# Reading a nanobody interface on *Trichuris muris* L-dopachrome isomerase

The target is L-dopachrome isomerase from *Trichuris muris*, and the binder is a nanobody.

Target sequence: MPMITVASSVPADQIPVEFCSLLTDLLAAMLQKPRERVVVHLMSDQRVRVGNSDEPSVVASLSSIGKIGADFNQEHLNQLCSFFRKHLNVSPKNTVVRFVDLIPINVAWNGQLRDK

Starting nanobody: EVQLQASGGGFVQPGGSLRLSCAASGYTGKIFIMGWFRQAPGKEREFVSAIINFDSPTTYYADSVKGRFTISRDNSKNTVYLQMNSLRAEDTATYYCAPAFLIGRNRFEASEDYWGQGTQVTVSS

Predicted starting complex, target first:
């Protein structure tokens, strides 16, 4: 179950209405999972500060069962940074991403743990 | 640094076929999406095709080439191919390969940092 949370200082009225749908497409492609298994949680209008900058910013967390780690994360980051620059006008230097490799027993959806 | 070499261009009659190759070094197993882009004289570079390959390849095509072009990847040779069939005069362009970034519904961009010289495809009428 791929999941991403995106907290951004960008106001909601400056974010494309299709942002979450397009980000679902990106995650499904990146992680080779069906679209119906992708969760996107966007939090606009947040008080987010990266270092000493007042520029628009993103703090994101990408989690998945597998396809997270040293062989994957740099390419995930490259894709996400291009996506956030294009749709949020946030530069990579103001983008922070946490990557979480999930153990199936620690994920649940539709009343079931993902180990089944 | 990554080196991407596009080759296989040439002159062909309308209706003919060509196969382009893109050899990548330093990216084995780390590039999620490889794409083909083209630029005709006086026009902007445009997306042609892309392939994602981890477990099962997923392919994407611009509407203008769908059904005529086929993208494929040979992991043993770390090479991506573009088979171009039923070529038309409007397919005349310089073709480039690059890592691609999915930014919209069937919309891809590539970093200009990876553009090589490309390979010329000319379809003469």
């Amino acid at each position: 179950m791929p999941m991403i949370t995106v907290a951004s200082s960008v106001p909601a009225d400056q974010i494309p209405v299709e942002f979450c749908s397009l980000l679902t497409d990106l995650l499904a492609a990146m992680l080779q999972k069906p679209r119906e298994r992708v969760v996107v949680h966007l939090m606009s209008d947040q008080r987010v500060r990266v270092g000493n900058s007042d520029e628009p910013s993103v703090v994101a967390s990408l989690s998945s069962i597998g396809k997270i780690g040293a062989d994957f994360n740099q390419e995930h980051l490259n894709q996400l940074c291009s996506f956030f620059r294009k749709h949020l006008n946030v530069s990579p230097k103001n983008t922070v991403v946490r990557f979480v490799d999930l153990i199936p027993i620690n994920v649940a959806w539709n009343g079931q743990l993902r180990d089944k | 640094e990554v080196q991407l070499q596009a080759s296989g261009g040439g002159f062909v009659q309308p209706g003919g076929s060509l196969r382009l190759s893109c050899a990548a070094s330093g990216y084995t197993g780390k590039i999620f999406i490889m794409g083909w882009f083209r630029q005709a004289p006086g026009k902007e570079r445009e997306f042609v095709s892309a392939i994602i390959n981890f477990d099962s390849p997923t392919t994407y095509y611009a509407d203008s080439v769908k059904g005529r072009f086929t993208i494929s990847r040979d992991n043993s040779k770390n090479t991506v191919y573009l088979q171009m069939n039923s070529l038309r005069a409007e397919d005349t362009a310089t073709y480039y390969c690059a890592p691609a970034f999915l930014i919209g519904r069937n919309r891809f961009e590539a970093s200009e940092d990876y553009w090589g010289q490309g390979t010329q495809v000319t379809v003469s009428s």

Residues are numbered sequentially along each chain shown, not by an antibody scheme. Nobody has measured binding here: every structure and every outcome below is computed by a prediction model.

The site is mostly helical. Target residues S21, L22, D25, L26, A29 and M30 lie in one helical stretch, and E75, N78, Q79, S82, F83, K86 and H87 in another, with Q32, D71 and F72 in nearby loops. It offers greasy patches, polar side chains and charges of both signs. The nanobody meets it with all three of its variable loops, CDR1 to CDR3. Each variant is compared with the parent, meaning the best design so far.

## 1. F101→H + R107→G

Is it true, as a colleague thinks, that this variant is predicted to bind the target more poorly than the parent? In the parent, here the starting design, CDR3 residue F101 packs against target residues N78, Q79 and S82. R107, also in CDR3, sits near K86, another positive charge.

Prediction: no, the model expects stronger binding, and this variant becomes the parent. H101 still packs on Q79 and S82 and adds a hydrogen bond to S82, while G107 makes no steady contact. Removing the repulsion between R107 and K86 may help, though the two mutations are not separated.

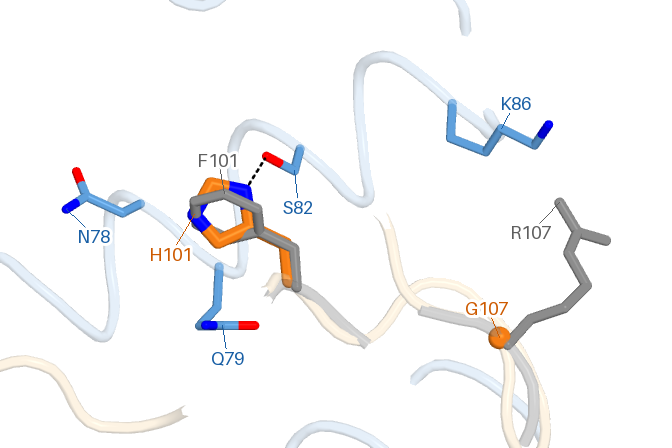
F101→H and R107→G beside target residues N78, Q79, S82 and K86, with old side chains gray, new ones orange and the target blue. These views use one predicted model apiece and draw its polar contacts as dashes; the text follows the consensus of the predictions, so the two can differ.

## 2. I52→L + T58→I + H101→F

Is this variant likely to be stickier toward the target? In CDR2, I52 packs on target A29 and T58 touches nothing steadily. H101 packs on Q79 and S82 and hydrogen-bonds to S82.

Prediction: no, its stickiness is likely about unchanged, so the parent stays. L52 keeps the A29 contact and I58 still makes none. F101 regains N78 but gives up the hydrogen bond to S82, plausibly an even trade of polar for greasy contact.

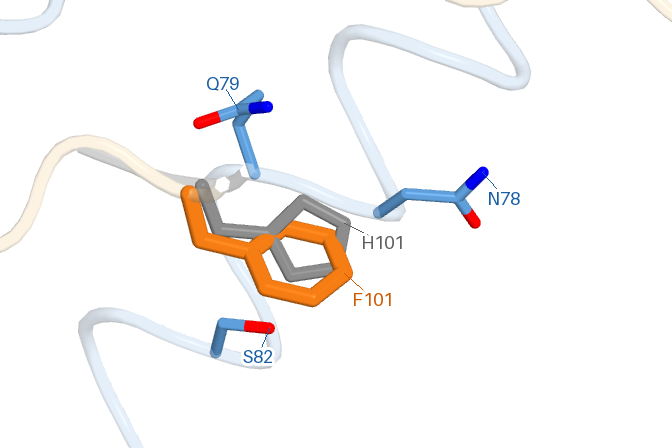
H101→F beside target residues N78, Q79 and S82.

## 3. N53→V + F54→Y + G107→D

Where does this variant land relative to the parent? In CDR2, N53 has no steady contact, while F54 packs on target M30 and Q32. G107 in CDR3 touches nothing steadily.

Prediction: above it, and this variant becomes the parent. Y54 packs on Q32 and F72, and neighboring D55 forms a salt bridge with K67. V53 and D107 make no steady contacts of their own. A negative charge at 107 may suit the region near K86, but the contacts do not show which mutation matters.

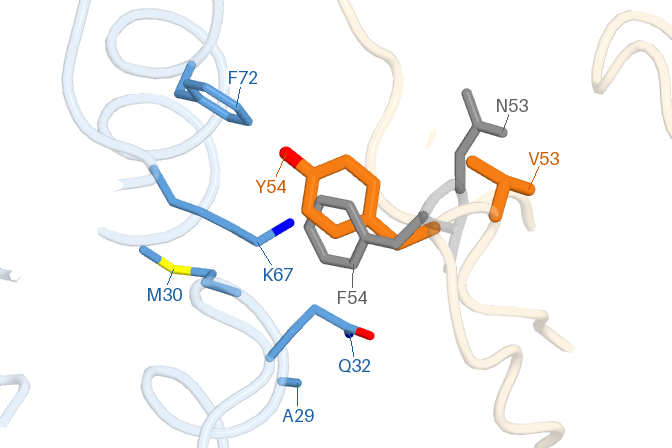
N53→V and F54→Y beside target residues A29, M30, Q32, K67 and F72.

## 4. A100→L + H101→Y + D107→S

Consider these three CDR3 mutations. Do they raise, lower or preserve predicted binding to the target? A100 makes a backbone hydrogen bond to Q79. H101 packs on N78, Q79 and S82 and hydrogen-bonds to S82. D107 has no steady contact.

Prediction: they lower it, and the parent stays. L100 keeps its backbone bond and Y101 keeps its packing, but the S82 hydrogen bond goes. So do R105's hydrogen bond to S21 and S56's backbone bond to Q32. Lost polar contacts could explain the drop, without showing which mutation is responsible.

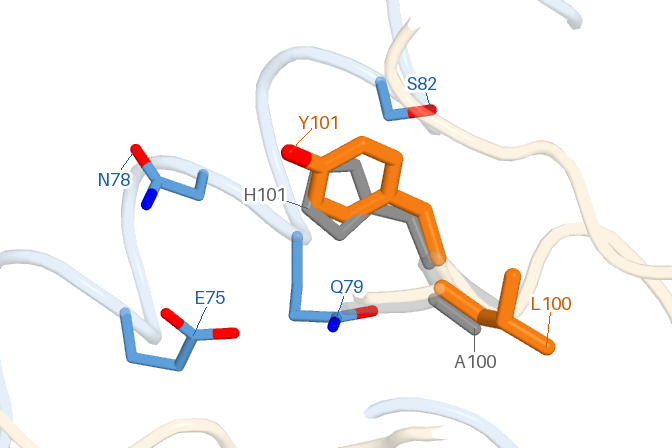
A100→L and H101→Y beside target residues E75, N78, Q79 and S82.

## 5. F32→Y + H101→I + R105→P

Would a colleague be right to expect weaker predicted binding from this variant than from the parent? F32, in CDR1, packs on A29, M30 and E75. H101 packs on N78, Q79 and S82, with a hydrogen bond to S82. R105 hydrogen-bonds to S21, packs on L22 and forms a salt bridge with D25.

Prediction: yes, far weaker, and the parent stays. The model cannot place this variant with confidence, so its new contacts are unreadable. One likely factor is that proline has no charge with which to answer D25.

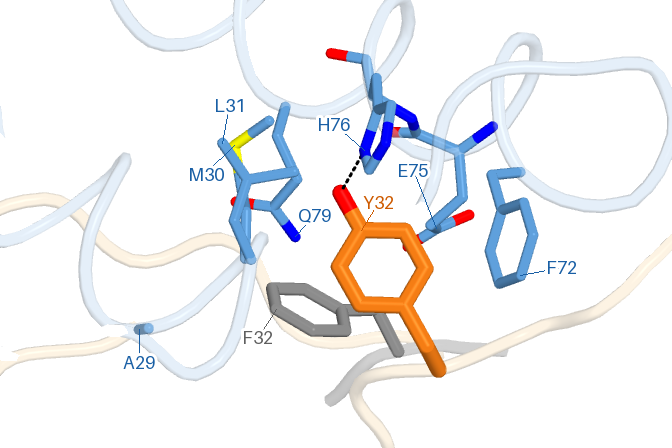
F32→Y beside target residues A29, M30, L31, F72, E75, H76 and Q79.

## 6. F32→L + H101→L

Is this pair likely to make the binder stickier? F32 packs on A29, M30 and E75; H101 packs on N78, Q79 and S82 and hydrogen-bonds to S82.

Prediction: no, likely about the same, so the parent stays. L32 keeps all three contacts and adds Q79. L101 keeps its packing without the hydrogen bond, while E109 gains one to S82 and D55 loses its salt bridge with K67. Leucine is greasy enough to preserve the packing at both positions, which may be why little changes.

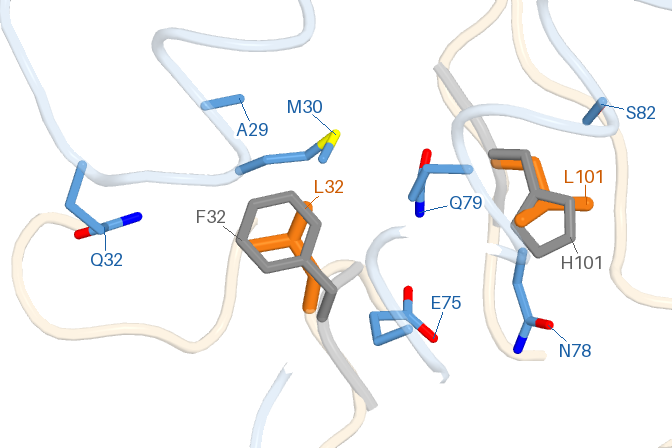
F32→L and H101→L beside target residues A29, M30, Q32, E75, N78, Q79 and S82.

## 7. I33→P + S56→V + E109→T

Where does this variant land relative to the parent? I33, in CDR1, only grazes Q79. S56, in CDR2, makes a backbone hydrogen bond to Q32. E109, in CDR3, lies at the edge of S82 and K86.

Prediction: below it, and the parent stays. P33 now packs on E75 and V56 keeps the backbone bond, but F32 loses E75, I52 loses A29 and T109 has only a slight contact with S82. Threonine cannot offer K86 a negative charge, a possible part of the cost.

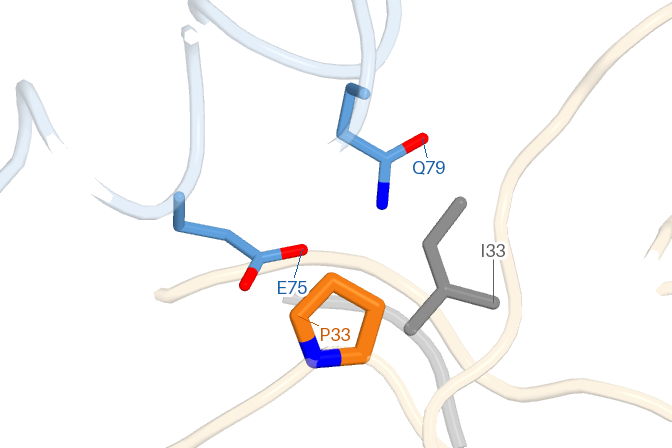
I33→P beside target residues E75 and Q79.

## 8. K30→Y + Y54→H + S56→N

Consider this trio. Does it raise, lower or preserve predicted binding? K30, in CDR1, packs on D71. Y54 packs on Q32 and F72, and S56 makes its backbone bond to Q32.

Prediction: it roughly preserves it, and the parent stays. Y30 moves to F72 and E75, H54 keeps only Q32, and N56 has no steady contact. D55 also loses its salt bridge with K67. The aromatic Y30 packing on F72 may offset some of these losses.

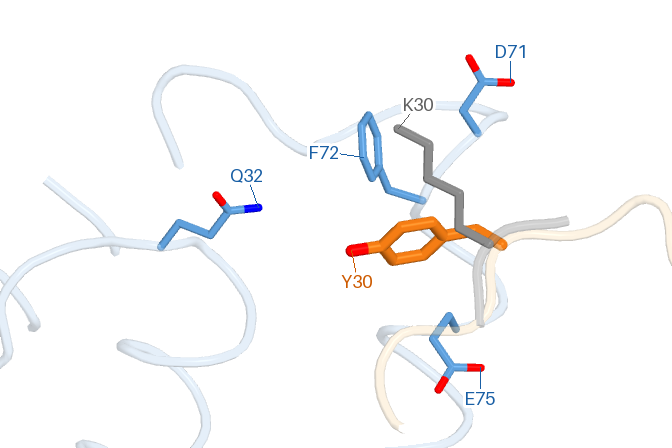
K30→Y beside target residues Q32, D71, F72 and E75.

## 9. F32→E + S56→T + L102→W

Is it true, as a colleague suspects, that this variant's predicted binding is poorer than the parent's? F32 packs on A29, M30 and E75, and S56 makes a backbone bond to Q32. L102, in CDR3, packs on L26 and makes a backbone bond to Q79.

Prediction: yes, far poorer, and the parent stays. No reliable pose emerges, so none of the new contacts can be described. E32 would bring a negative charge toward E75, a plausible source of repulsion, but W102 and T56 came with it.

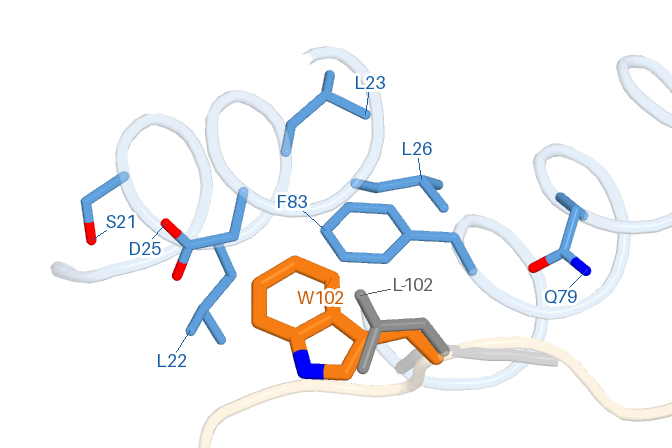
L102→W, laid onto the earlier design's pose, beside target residues S21, L22, L23, D25, L26, Q79 and F83.

## 10. Y54→W + H101→Y + I103→P

Is this variant likely to be stickier toward the target? Y54 packs on Q32 and F72. H101 packs on N78, Q79 and S82 and hydrogen-bonds to S82. I103, in CDR3, packs on S82 and K86 and makes a backbone hydrogen bond to H87.

Prediction: no, likely much less sticky, so the parent stays. Again the modelled placement is too uncertain to read contacts. Proline's restricted backbone may disturb the bond to H87, though the three mutations cannot be separated.

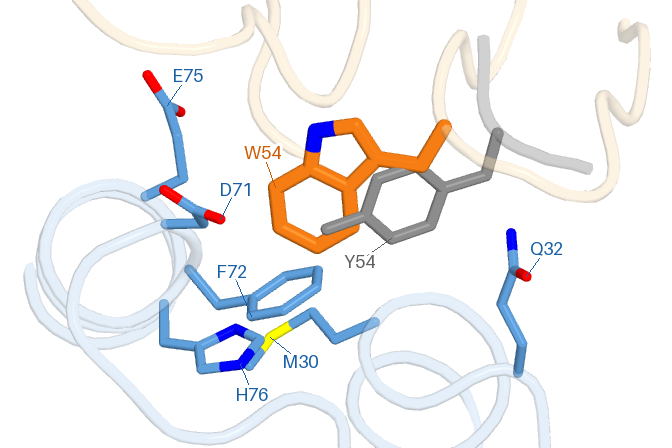
Y54→W beside target residues M30, Q32, D71, F72, E75 and H76.

## 11. I103→R + G104→Y

Where does this variant land relative to the parent? I103 packs on S82 and K86 and holds H87 through its backbone. Its neighbor G104 lightly touches L22.

Prediction: far below it, and the parent stays. The pose is not trustworthy enough to list new contacts. Arginine at 103 would set a positive charge near K86, a likely problem, but the much bulkier Y104 could matter too.

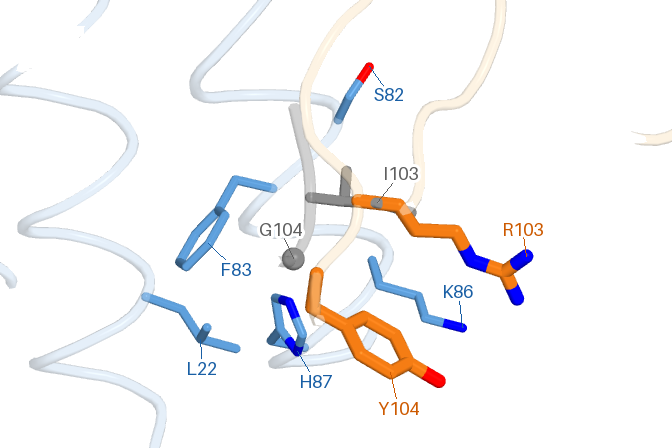
I103→R and G104→Y, laid onto the earlier design's pose, beside target residues L22, S82, F83, K86 and H87.

## 12. Y54→F + D107→S

Consider this pair. Does it raise, lower or preserve predicted binding? Y54 packs on Q32 and F72; D107 has no steady contact.

Prediction: it lowers it, and the parent stays. F54 keeps Q32 but loses F72, and S107 still touches nothing steadily. Losing the negative charge at 107 may matter in the neighborhood of K86, but the contacts do not settle it.

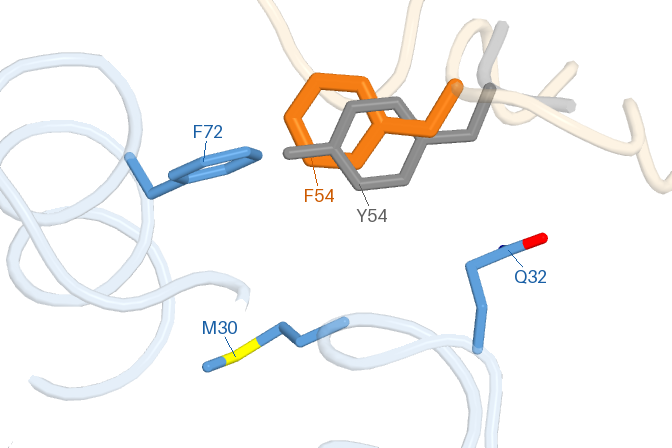
Y54→F beside target residues M30, Q32 and F72.

## 13. Y54→H + A100→S + R105→N

Is this variant's predicted binding poorer than the parent's, as a colleague proposes? Y54 packs on Q32 and F72, and A100 makes a backbone bond to Q79. R105 hydrogen-bonds to S21, packs on L22 and pairs with D25.

Prediction: yes, poorer, and the parent stays. H54 keeps Q32 alone and S100 keeps its backbone bond, but N105 merely brushes L22. Asparagine is shorter and uncharged, so the lost salt bridge is a reasonable suspect.

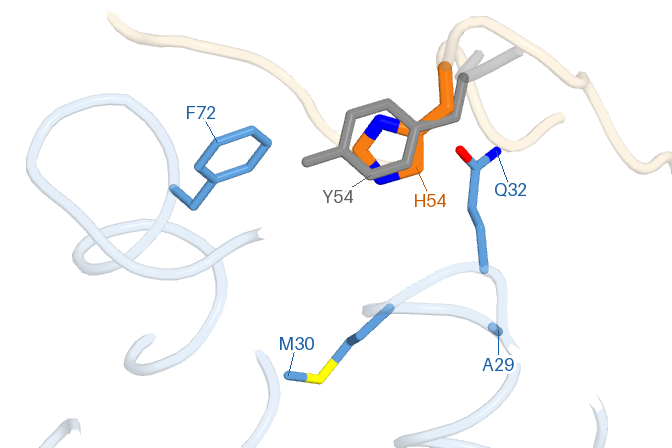
Y54→H beside target residues A29, M30, Q32 and F72.

## 14. F32→L + I33→L + L102→F

Is this variant likely to be stickier toward the target? F32 packs on A29, M30 and E75, I33 grazes Q79, and L102 packs on L26 with a backbone bond to Q79.

Prediction: yes, likely stickier, and it becomes the parent. F102 keeps its backbone bond and now packs on L22, D25, L26 and F83. L32 packs on M30, E75 and Q79 and adds a backbone bond to E75, while L33 changes little. The larger, greasy F102 probably fills more of the patch around L26, though its share of the gain is not isolated.

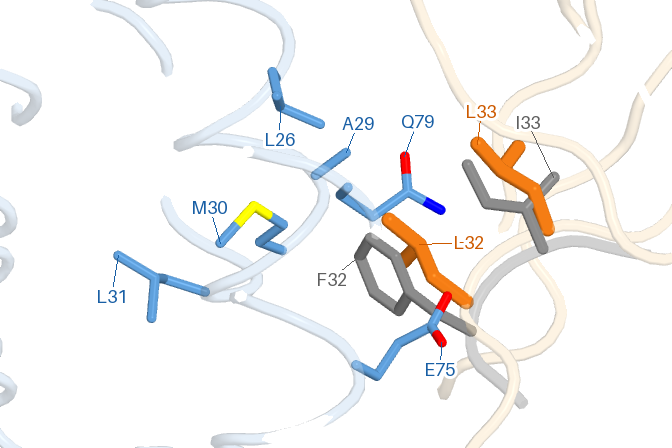
F32→L and I33→L beside target residues L26, A29, M30, L31, E75 and Q79.

## 15. Y54→R + D55→Y

Where does this variant land relative to the parent? Y54 packs on Q32, and D55 lightly touches the same residue.

Prediction: far below it, and the parent stays. The binder adopts a different pose. Y55 packs on L26, S82, F83, K86 and H87 and hydrogen-bonds to H87, while R54 lies near K86. That like-charge pairing is unfavorable, and the rich contacts of Y55 do not rescue the prediction.

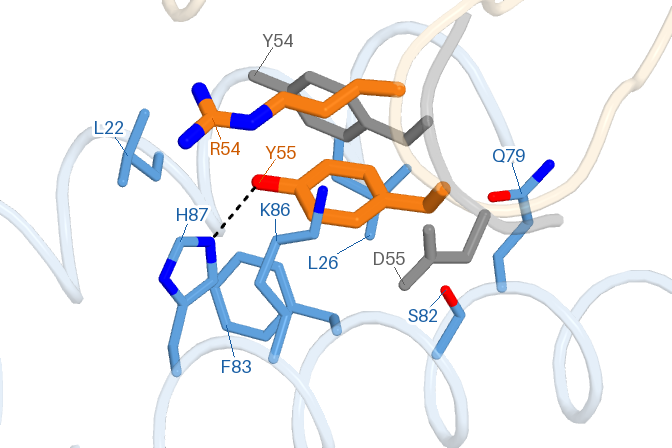
Y54→R and D55→Y, with the old binder laid onto the new pose, beside target residues L22, L26, Q79, S82, F83, K86 and H87.

## 16. F102→G + I103→L + D107→Q

Consider these CDR3 mutations. Do they raise, lower or preserve predicted binding? F102 packs on L22, D25, L26 and F83 and makes a backbone bond to Q79. I103 packs on K86 with a backbone bond to H87, and D107 just reaches K86.

Prediction: they lower it, and the parent stays. L103 keeps both contacts of I103, and G102 keeps the backbone bond but none of the packing. Q107 has no steady contact. Glycine's missing side chain is the likeliest loss, with the charge removed at 107 a possible second.

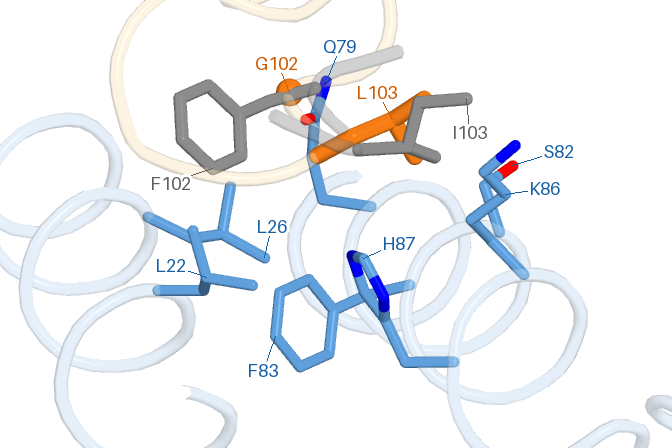
F102→G and I103→L beside target residues L22, L26, Q79, S82, F83, K86 and H87.

## 17. I52→V + H101→L

Would a colleague be right that this variant is predicted to bind more poorly than the parent? I52 packs on A29; H101 packs on N78, Q79 and S82 and hydrogen-bonds to S82.

Prediction: no, the model expects stronger binding, and this variant becomes the parent. V52 has only light contact with A29 and Q32. L101 keeps all its packing, and E109 takes up a hydrogen bond to S82. Greasy L101 may suit the packing while E109 serves S82, but the pair was not split.

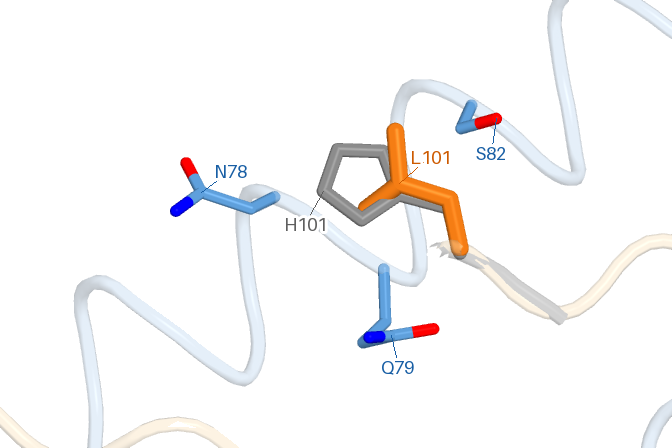
H101→L beside target residues N78, Q79 and S82.

## What this target wants from a binder

The last variant is the best design overall, and its predicted binding is far stronger than the starting nanobody's.

Final nanobody: EVQLQASGGGFVQPGGSLRLSCAASGYTGKILLMGWFRQAPGKEREFVSAIVVYDSPTTYYADSVKGRFTISRDNSKNTVYLQMNSLRAEDTATYYCAPALFIGRNDFEASEDYWGQGTQVTVSS

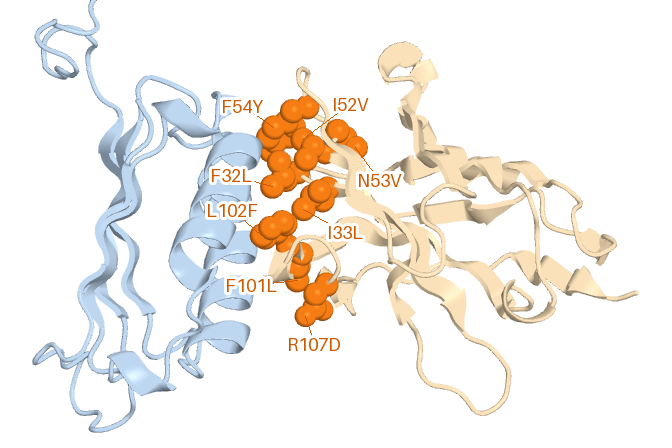
The whole final complex, with the target pale blue, the binder pale orange and the side chains that differ from the start as orange spheres.

The predictions favor a greasy CDR3 core. Position 102 wants a leucine or, in the best design, a phenylalanine against L22, L26 and F83; glycine and tryptophan appear only in weaker variants. Position 101 is more forgiving, and leucine serves well against N78, Q79 and S82. Position 103 suits isoleucine, whose backbone holds H87; avoid arginine and proline there.

Charge should complement the target. Keep R105 for D25, E109 for K86 and, more tentatively, an acidic residue at 107, since every variant that removes D107 is predicted to be weaker.

In CDR1, position 32 accepts phenylalanine or leucine near A29, M30 and E75, while glutamate is a poor prospect. In CDR2, Y54 and D55 are the safer choices beside Q32, and position 52 tolerates isoleucine, leucine or valine. Most of these mutations were tried in company, so each preference is a predicted tendency, not a proven rule.